An arginine on a β-strand, next in sequence to an aspartate, marked one part of the site on the target, a 3-hydroxyacyl-ACP dehydratase of the FabZ family from Streptococcus mutans. The site also included nonpolar strand residues and polar loops, and the binder was a nanobody. All structures and binding effects described here, however plausible, were computed rather than measured.

Target sequence: MNDVRKKLKQRPPFLMVDRVIKADEDEVTCEKFVSENAAYLQGHFPEDPVFPGVLIIEFAAQSSMFLDFEKLGLEANNGYLANVEKFTFSELVRPGTILISRVHFKRVFGNFVITECEISDDQNNKVAKGILKFFIESKIN

Starting nanobody, numbered sequentially rather than by an antibody scheme: QVQLQESGGGLVQPGGSLRLSCAASGSVSGILHTGWYRQPPGKQREWVATISDIDTAYYADSVKGRFAISRDNAKNTVYLQMNDLKPEDTAVYYCNAFDLDSTSWGQGTQVTVSS

In silico complex, binder last:
Amino acid sequence: MNDVRKKLKQRPPFLMVDRVIKADEDEVTCEKFVSENAAYLQGHFPEDPVFPGVLIIEFAAQSSMFLDFEKLGLEANNGYLANVEKFTFSELVRPGTILISRVHFKRVFGNFVITECEISDDQNNKVAKGILKFFIESKIN
Amino acid sequence: QVQLQESGGGLVQPGGSLRLSCAASGSVSGILHTGWYRQPPGKQREWVATISDIDTAYYADSVKGRFAISRDNAKNTVYLQMNDLKPEDTAVYYCNAFDLDSTSWGQGTQVTVSS
């Protein structure tokens, strides 16, 4: 399987992608296991652990970095999240869940890359969907 | 499609061991994860353990150190080795299999831990 640490700068506890399941020309599929012992679940919420929606967004954002930016002349590990649009959440996510992200290019305009994200779980429930915009530095610039 | 059959349940004394099997047939090549769940009497079904197609294993805190999940690709079978069993482990145990298109469930096998 792909070593996600070679492509992402994030490290535990803020590394949200466990592996890349597949990567097609314009789409990637990633997974993350939601652990009972994750530090962020200790406070969210102590007697009712729920994976925070903002971390679902982070999972989608990190997943987006596995798209093929090289063919666009962009350096994927040298960019940042510029905008979060129309994210909606349709299921609570509890420990023991495997999250599946499906992310594809929506639009590319210079150094700005827009991705469309769909998140489901290992019971094939829809969990979330939304649009992310990144500024990714050029390999030349 | 994937069909799943659990086996290996039964009656065991506290402190005893059982090994559950989840045999998969049908379109098995796409399975990414196989999981074990249990439903105690009068309670909701709860997650127990999961193993991926690359042998990464995850466990609920309540079973860590006592249960071990494993798989045998040649037999398309996932095992749950349950050691140091306690009365609170009494439940119907179900396996499921996940691929990117669907989730399949077995019919369940009863585990009873009682003196």

Initially that arginine, R19, formed a salt bridge with D53 of the binder's CDR2 and touched its I54. Binder W47 and Y58 lay against target F33, H33 in CDR1 hydrogen-bonded to target E31, and CDR3 met the target's D122–N124 loop.

The first variant, F98W/D101K in CDR3, improved predicted binding and became the incumbent, the design on which further mutations were made. The larger indole kept contact with target I100 and D122, reached I21 and hydrogen-bonded to N124. Binder K101 added a backbone hydrogen bond with target N124, and binder H33 gained a bond to D122, although S102 and T103 each lost one to that loop. Neither mutation could be credited alone.

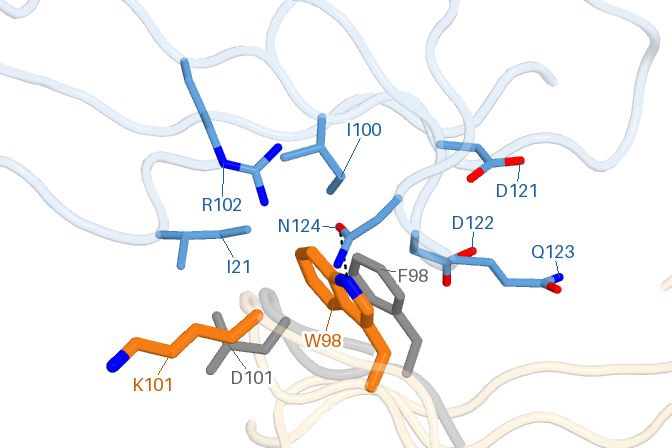
F98W/D101K near target I21, I100, D122 and N124, with old side chains gray, new ones orange and target residues blue. In every panel, a dashed line is a polar contact in that particular model; the text goes by what most predictions agree on, which may be fewer bonds.

With A57I/W98F, predicted binding was essentially unchanged, and the incumbent stayed. Position 57 in CDR2 made no lasting contact with either side chain. The restored phenylalanine gave up target I21 and N124, while binder T103 regained its bond to the D122 backbone, so losses and gains may have balanced.

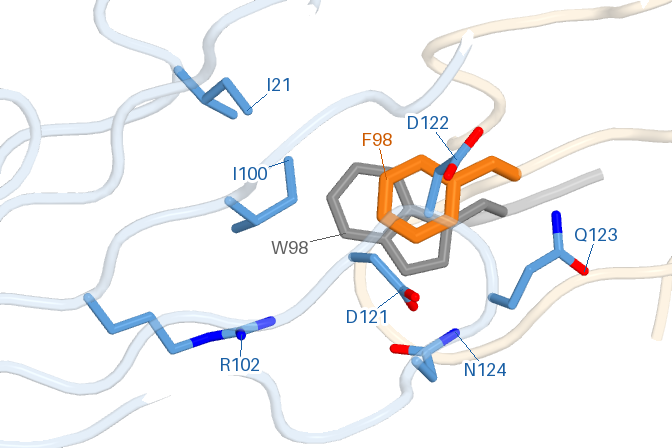
W98F beside target I21, I100, D122 and N124.

Computed binding went down sharply for S102T/T103R. Both original CDR3 residues had only grazed the target loop, and the variant could not be placed reliably. The larger side chains may have crowded that loop.

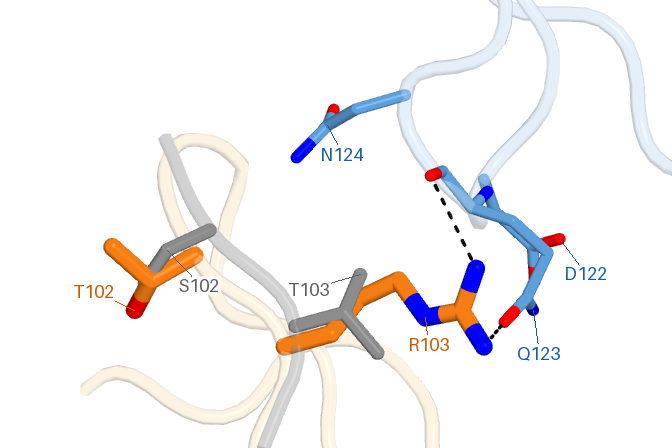
S102T/T103R beside target D122, Q123 and N124.

The CDR2 pair I54D/Y58R was computed to be unfavorable. D54 replaced packing against target R19 with a salt bridge, but R58 kept only F33 of the tyrosine's target partners, losing I98. Hydrogen bonds from binder H33 to target D122 and from binder Y37 to target Q123 also disappeared, perhaps outweighing the new charge pair.

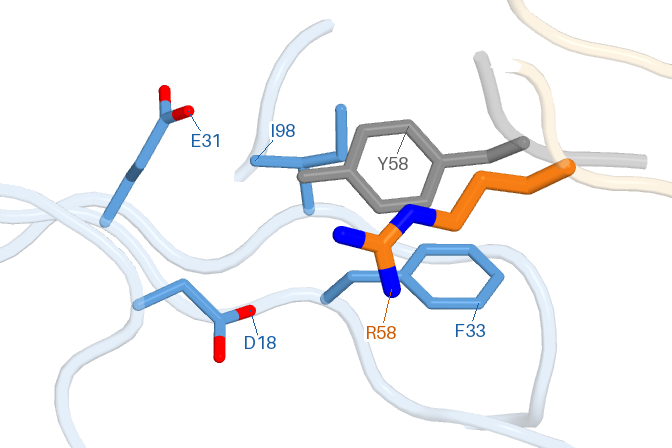
Y58R among target D18, E31, F33 and I98.

Under S52G/S102N, the modelled interface deteriorated markedly. G52 lost the serine's marginal contact with target R19, and N102, like its predecessor, merely brushed target N124. These small differences did not explain the result.

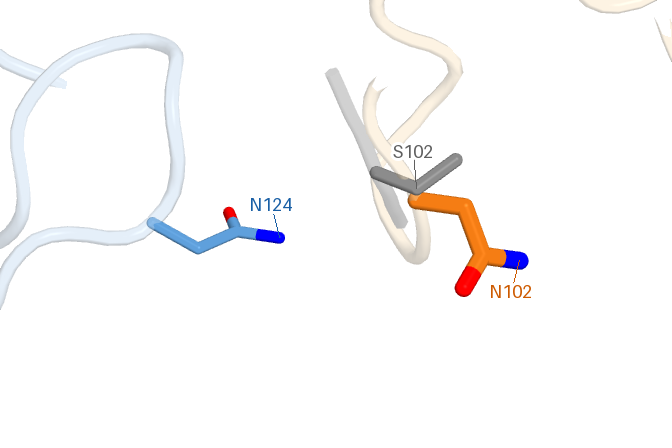
S102N next to target N124.

D53P/Y58A/N96T/L100E, spanning CDR2 and CDR3, greatly reduced predicted binding and left no dependable model of the complex. It removed the carboxylate paired with target R19 and the ring covering target F33 and I98. Either loss could have mattered, but the four mutations were inseparable.

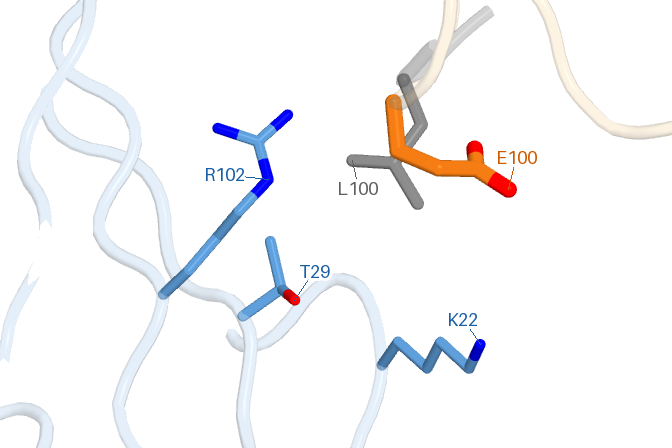
L100E, overlaid on the incumbent's pose, near target K22, T29 and R102.

H33Y/L100W left computed binding about level and was not retained. In CDR1, Y33 preserved the hydrogen bond to target E31 and gained contact with F33, but lost D122. In CDR3, W100 exchanged a backbone hydrogen bond with target R102 for packing against I21. The added aromatic surface apparently just offset the contacts surrendered.

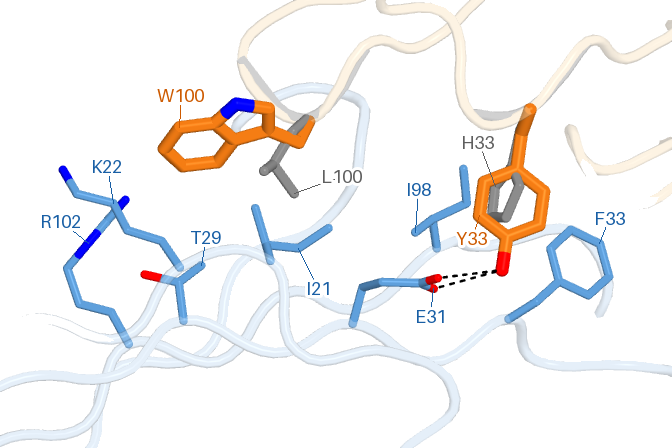
H33Y/L100W, with the earlier binder overlaid on the new pose, near target I21, E31, F33 and R102.

For Y58I/L100R, computed binding fell steeply, and no reliable pose emerged. Isoleucine lacked the ring that had rested on target F33, and arginine introduced positive charge at a position bonded to target R102. Poorer packing and repulsion were both possible causes.

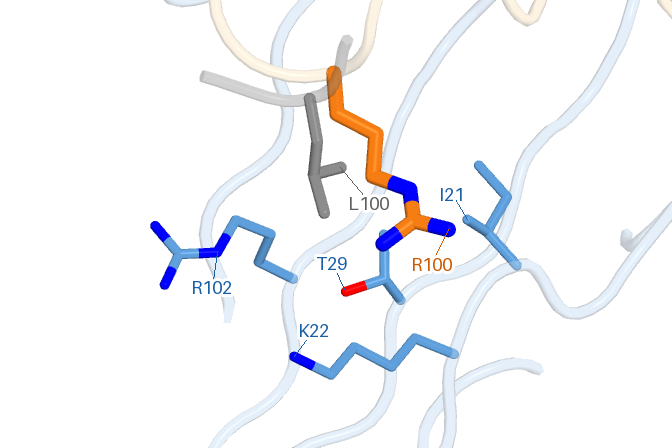
L100R near target I21, K22, T29 and R102.

S52N/D53L was computed to be strongly unfavorable, with the binder's placement uncertain. S52 had scarcely touched target R19, whereas D53 had formed a salt bridge with it that leucine could not supply. That loss was the likelier cause, though it was not isolated.

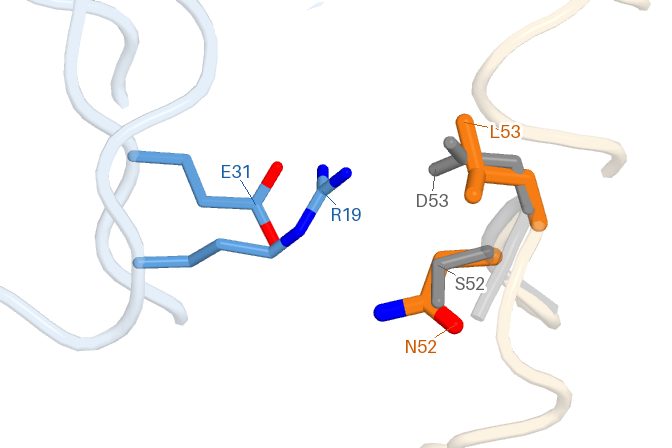
S52N/D53L beside target R19 and E31.

With I54D/Y58V, the modelled interface deteriorated severely and its geometry became unreliable. This variant differed from the less damaging I54D/Y58R only at position 58, where valine was therefore the poorer residue. A short, branched side chain probably could not reach target F33 as tyrosine and arginine did.

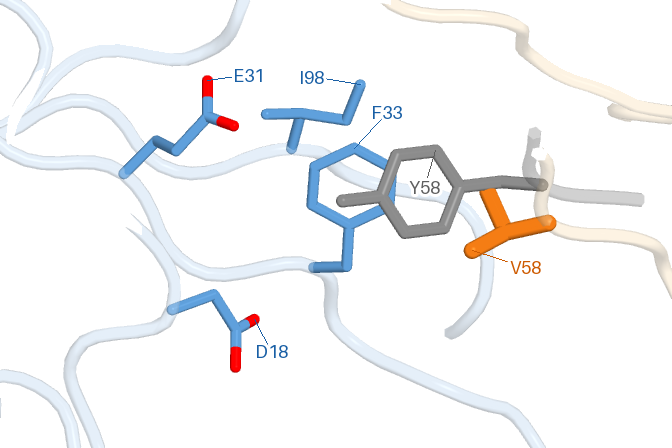
Y58V among target D18, E31, F33 and I98.

Predicted binding was much reduced by D53T/Y58L/L100Y/T103V. The acid facing target R19 and the ring against target F33 were again removed together, alongside two CDR3 changes. Without a trustworthy pose, the new contacts could not be assessed.

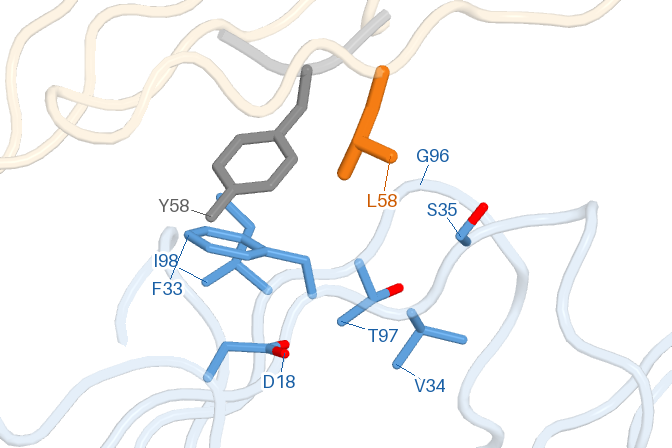
Y58L near target D18, F33, G96 and I98.

I54G/Y58F/N96P/L100M also sent computed binding far down and gave no settled arrangement. Phenylalanine preserved the ring at 58, but glycine removed the side chain touching target R19, and proline may have distorted the base of CDR3. Keeping that ring was evidently insufficient.

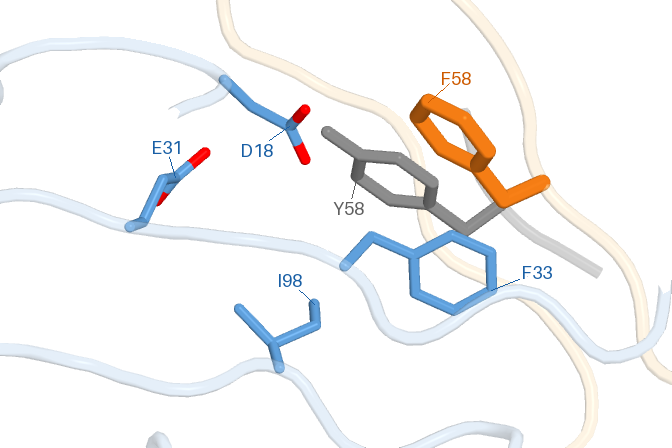
Y58F, superimposed on the incumbent's pose, near target F33 and I98.

T50M/L100R proved highly unfavorable in the computation, which again failed to position the binder convincingly. T50 in CDR2 had rested against target I98, where methionine may have been too long. Both variants containing L100R fared badly, consistent with repulsion from target R102, although each carried another mutation.

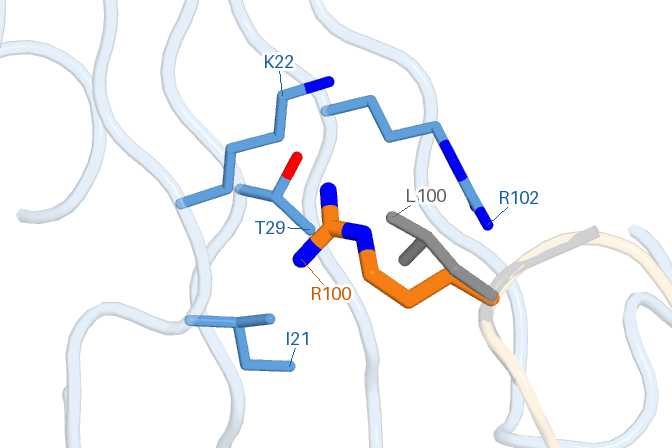
L100R, placed on the incumbent's pose, near target K22, T29 and R102.

With I54D/Y58R/W98F/D99T, computed binding went up, and this variant became the incumbent, retaining K101. D54 paired with target R19, R58 lay against target F33, and F98 contacted target I100, D122 and N124. Where D99 had lacked a stable partner, T99 made a backbone hydrogen bond with target N124, and binder S102 and T103 recovered their bonds to that loop. Since I54D/Y58R alone had been unfavorable, the CDR3 pair accounted for the reversal. Removing a negative charge near a loop bearing an aspartate may have helped, but D99T was never tested separately.

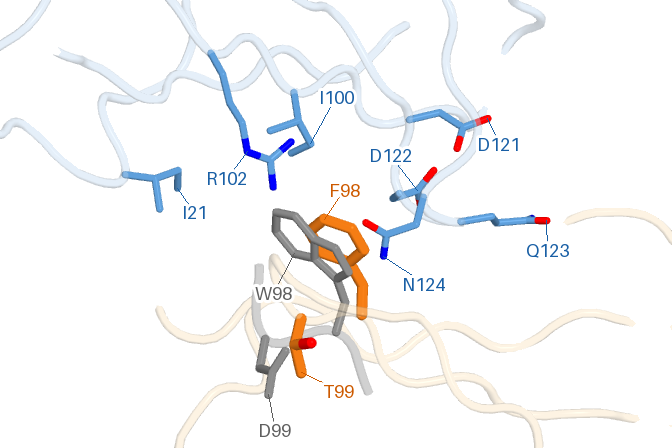
W98F/D99T beside target I100, D122, Q123 and N124.

F98V/T103P reduced predicted binding substantially. Valine touched only target D122, losing I100 and N124. Proline, with neither a hydroxyl nor a backbone NH, still contacted target Q123 but lost the threonine's hydrogen bonds. Binder T99 and S102 also released target N124, suggesting that CDR3 had loosened despite new framework contacts.

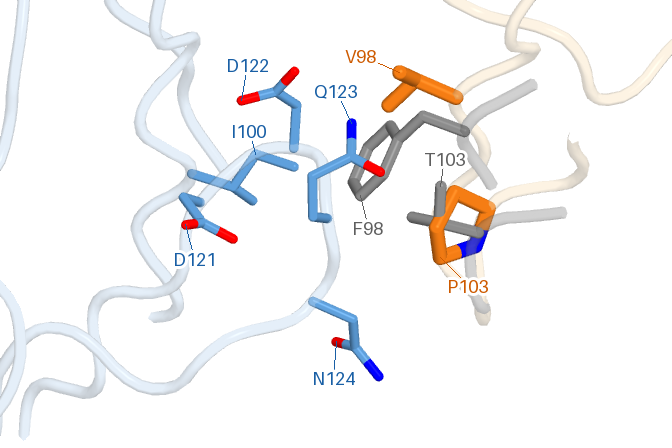
F98V/T103P near target I100, D122, Q123 and N124.

The modelled interface improved with A57I/Y59F, and both CDR2 mutations were kept. Neither position touched the target steadily before or after, so the contacts offered no explanation. An indirect effect on the intervening binder residue, R58, was conceivable.

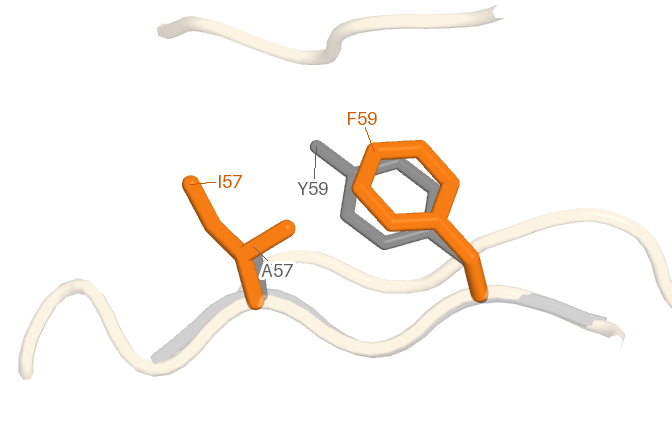
A57I/Y59F, with no target residue near enough to be drawn.

This last variant was the best overall, with predicted binding greatly improved over the start and a confidently modelled interface, in which R58 also formed a salt bridge with target D18. It carried I54D/A57I/Y58R/Y59F/D99T/D101K, position 98 having returned to phenylalanine.

Final sequence: QVQLQESGGGLVQPGGSLRLSCAASGSVSGILHTGWYRQPPGKQREWVATISDDDTIRFADSVKGRFAISRDNAKNTVYLQMNDLKPEDTAVYYCNAFTLKSTSWGQGTQVTVSS

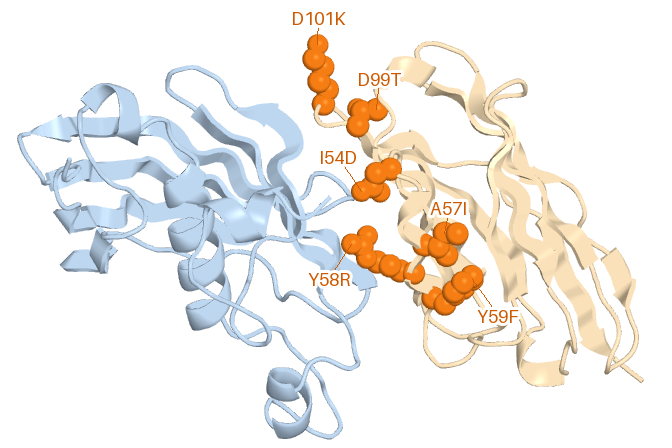
The final complex, with the target pale blue, the binder pale orange and side chains that differ from the start as orange spheres.

Taken together, the predictions favored a binder that combined charge pairing along the target's strands with hydrogen bonding to its D122–N124 loop. In the best design, aspartates at binder 53 and 54 faced target R19, H33 bonded to target E31, and W47 and a long side chain at 58 covered target F33. The D54/R58 combination was favored only in company with F98 and T99. Position 98 appeared to need an aromatic ring against target I100, with small polar residues at binder 99, 102 and 103 lining the loop. Nonpolar I57 and F59 were favored as a pair, without direct contact. The changes to avoid, all inferred from combined mutations, were loss of the acid at 53, aliphatic residues at 58, charge at 100, replacement of the serines at 52 and 102, and arginine, valine or proline at 103.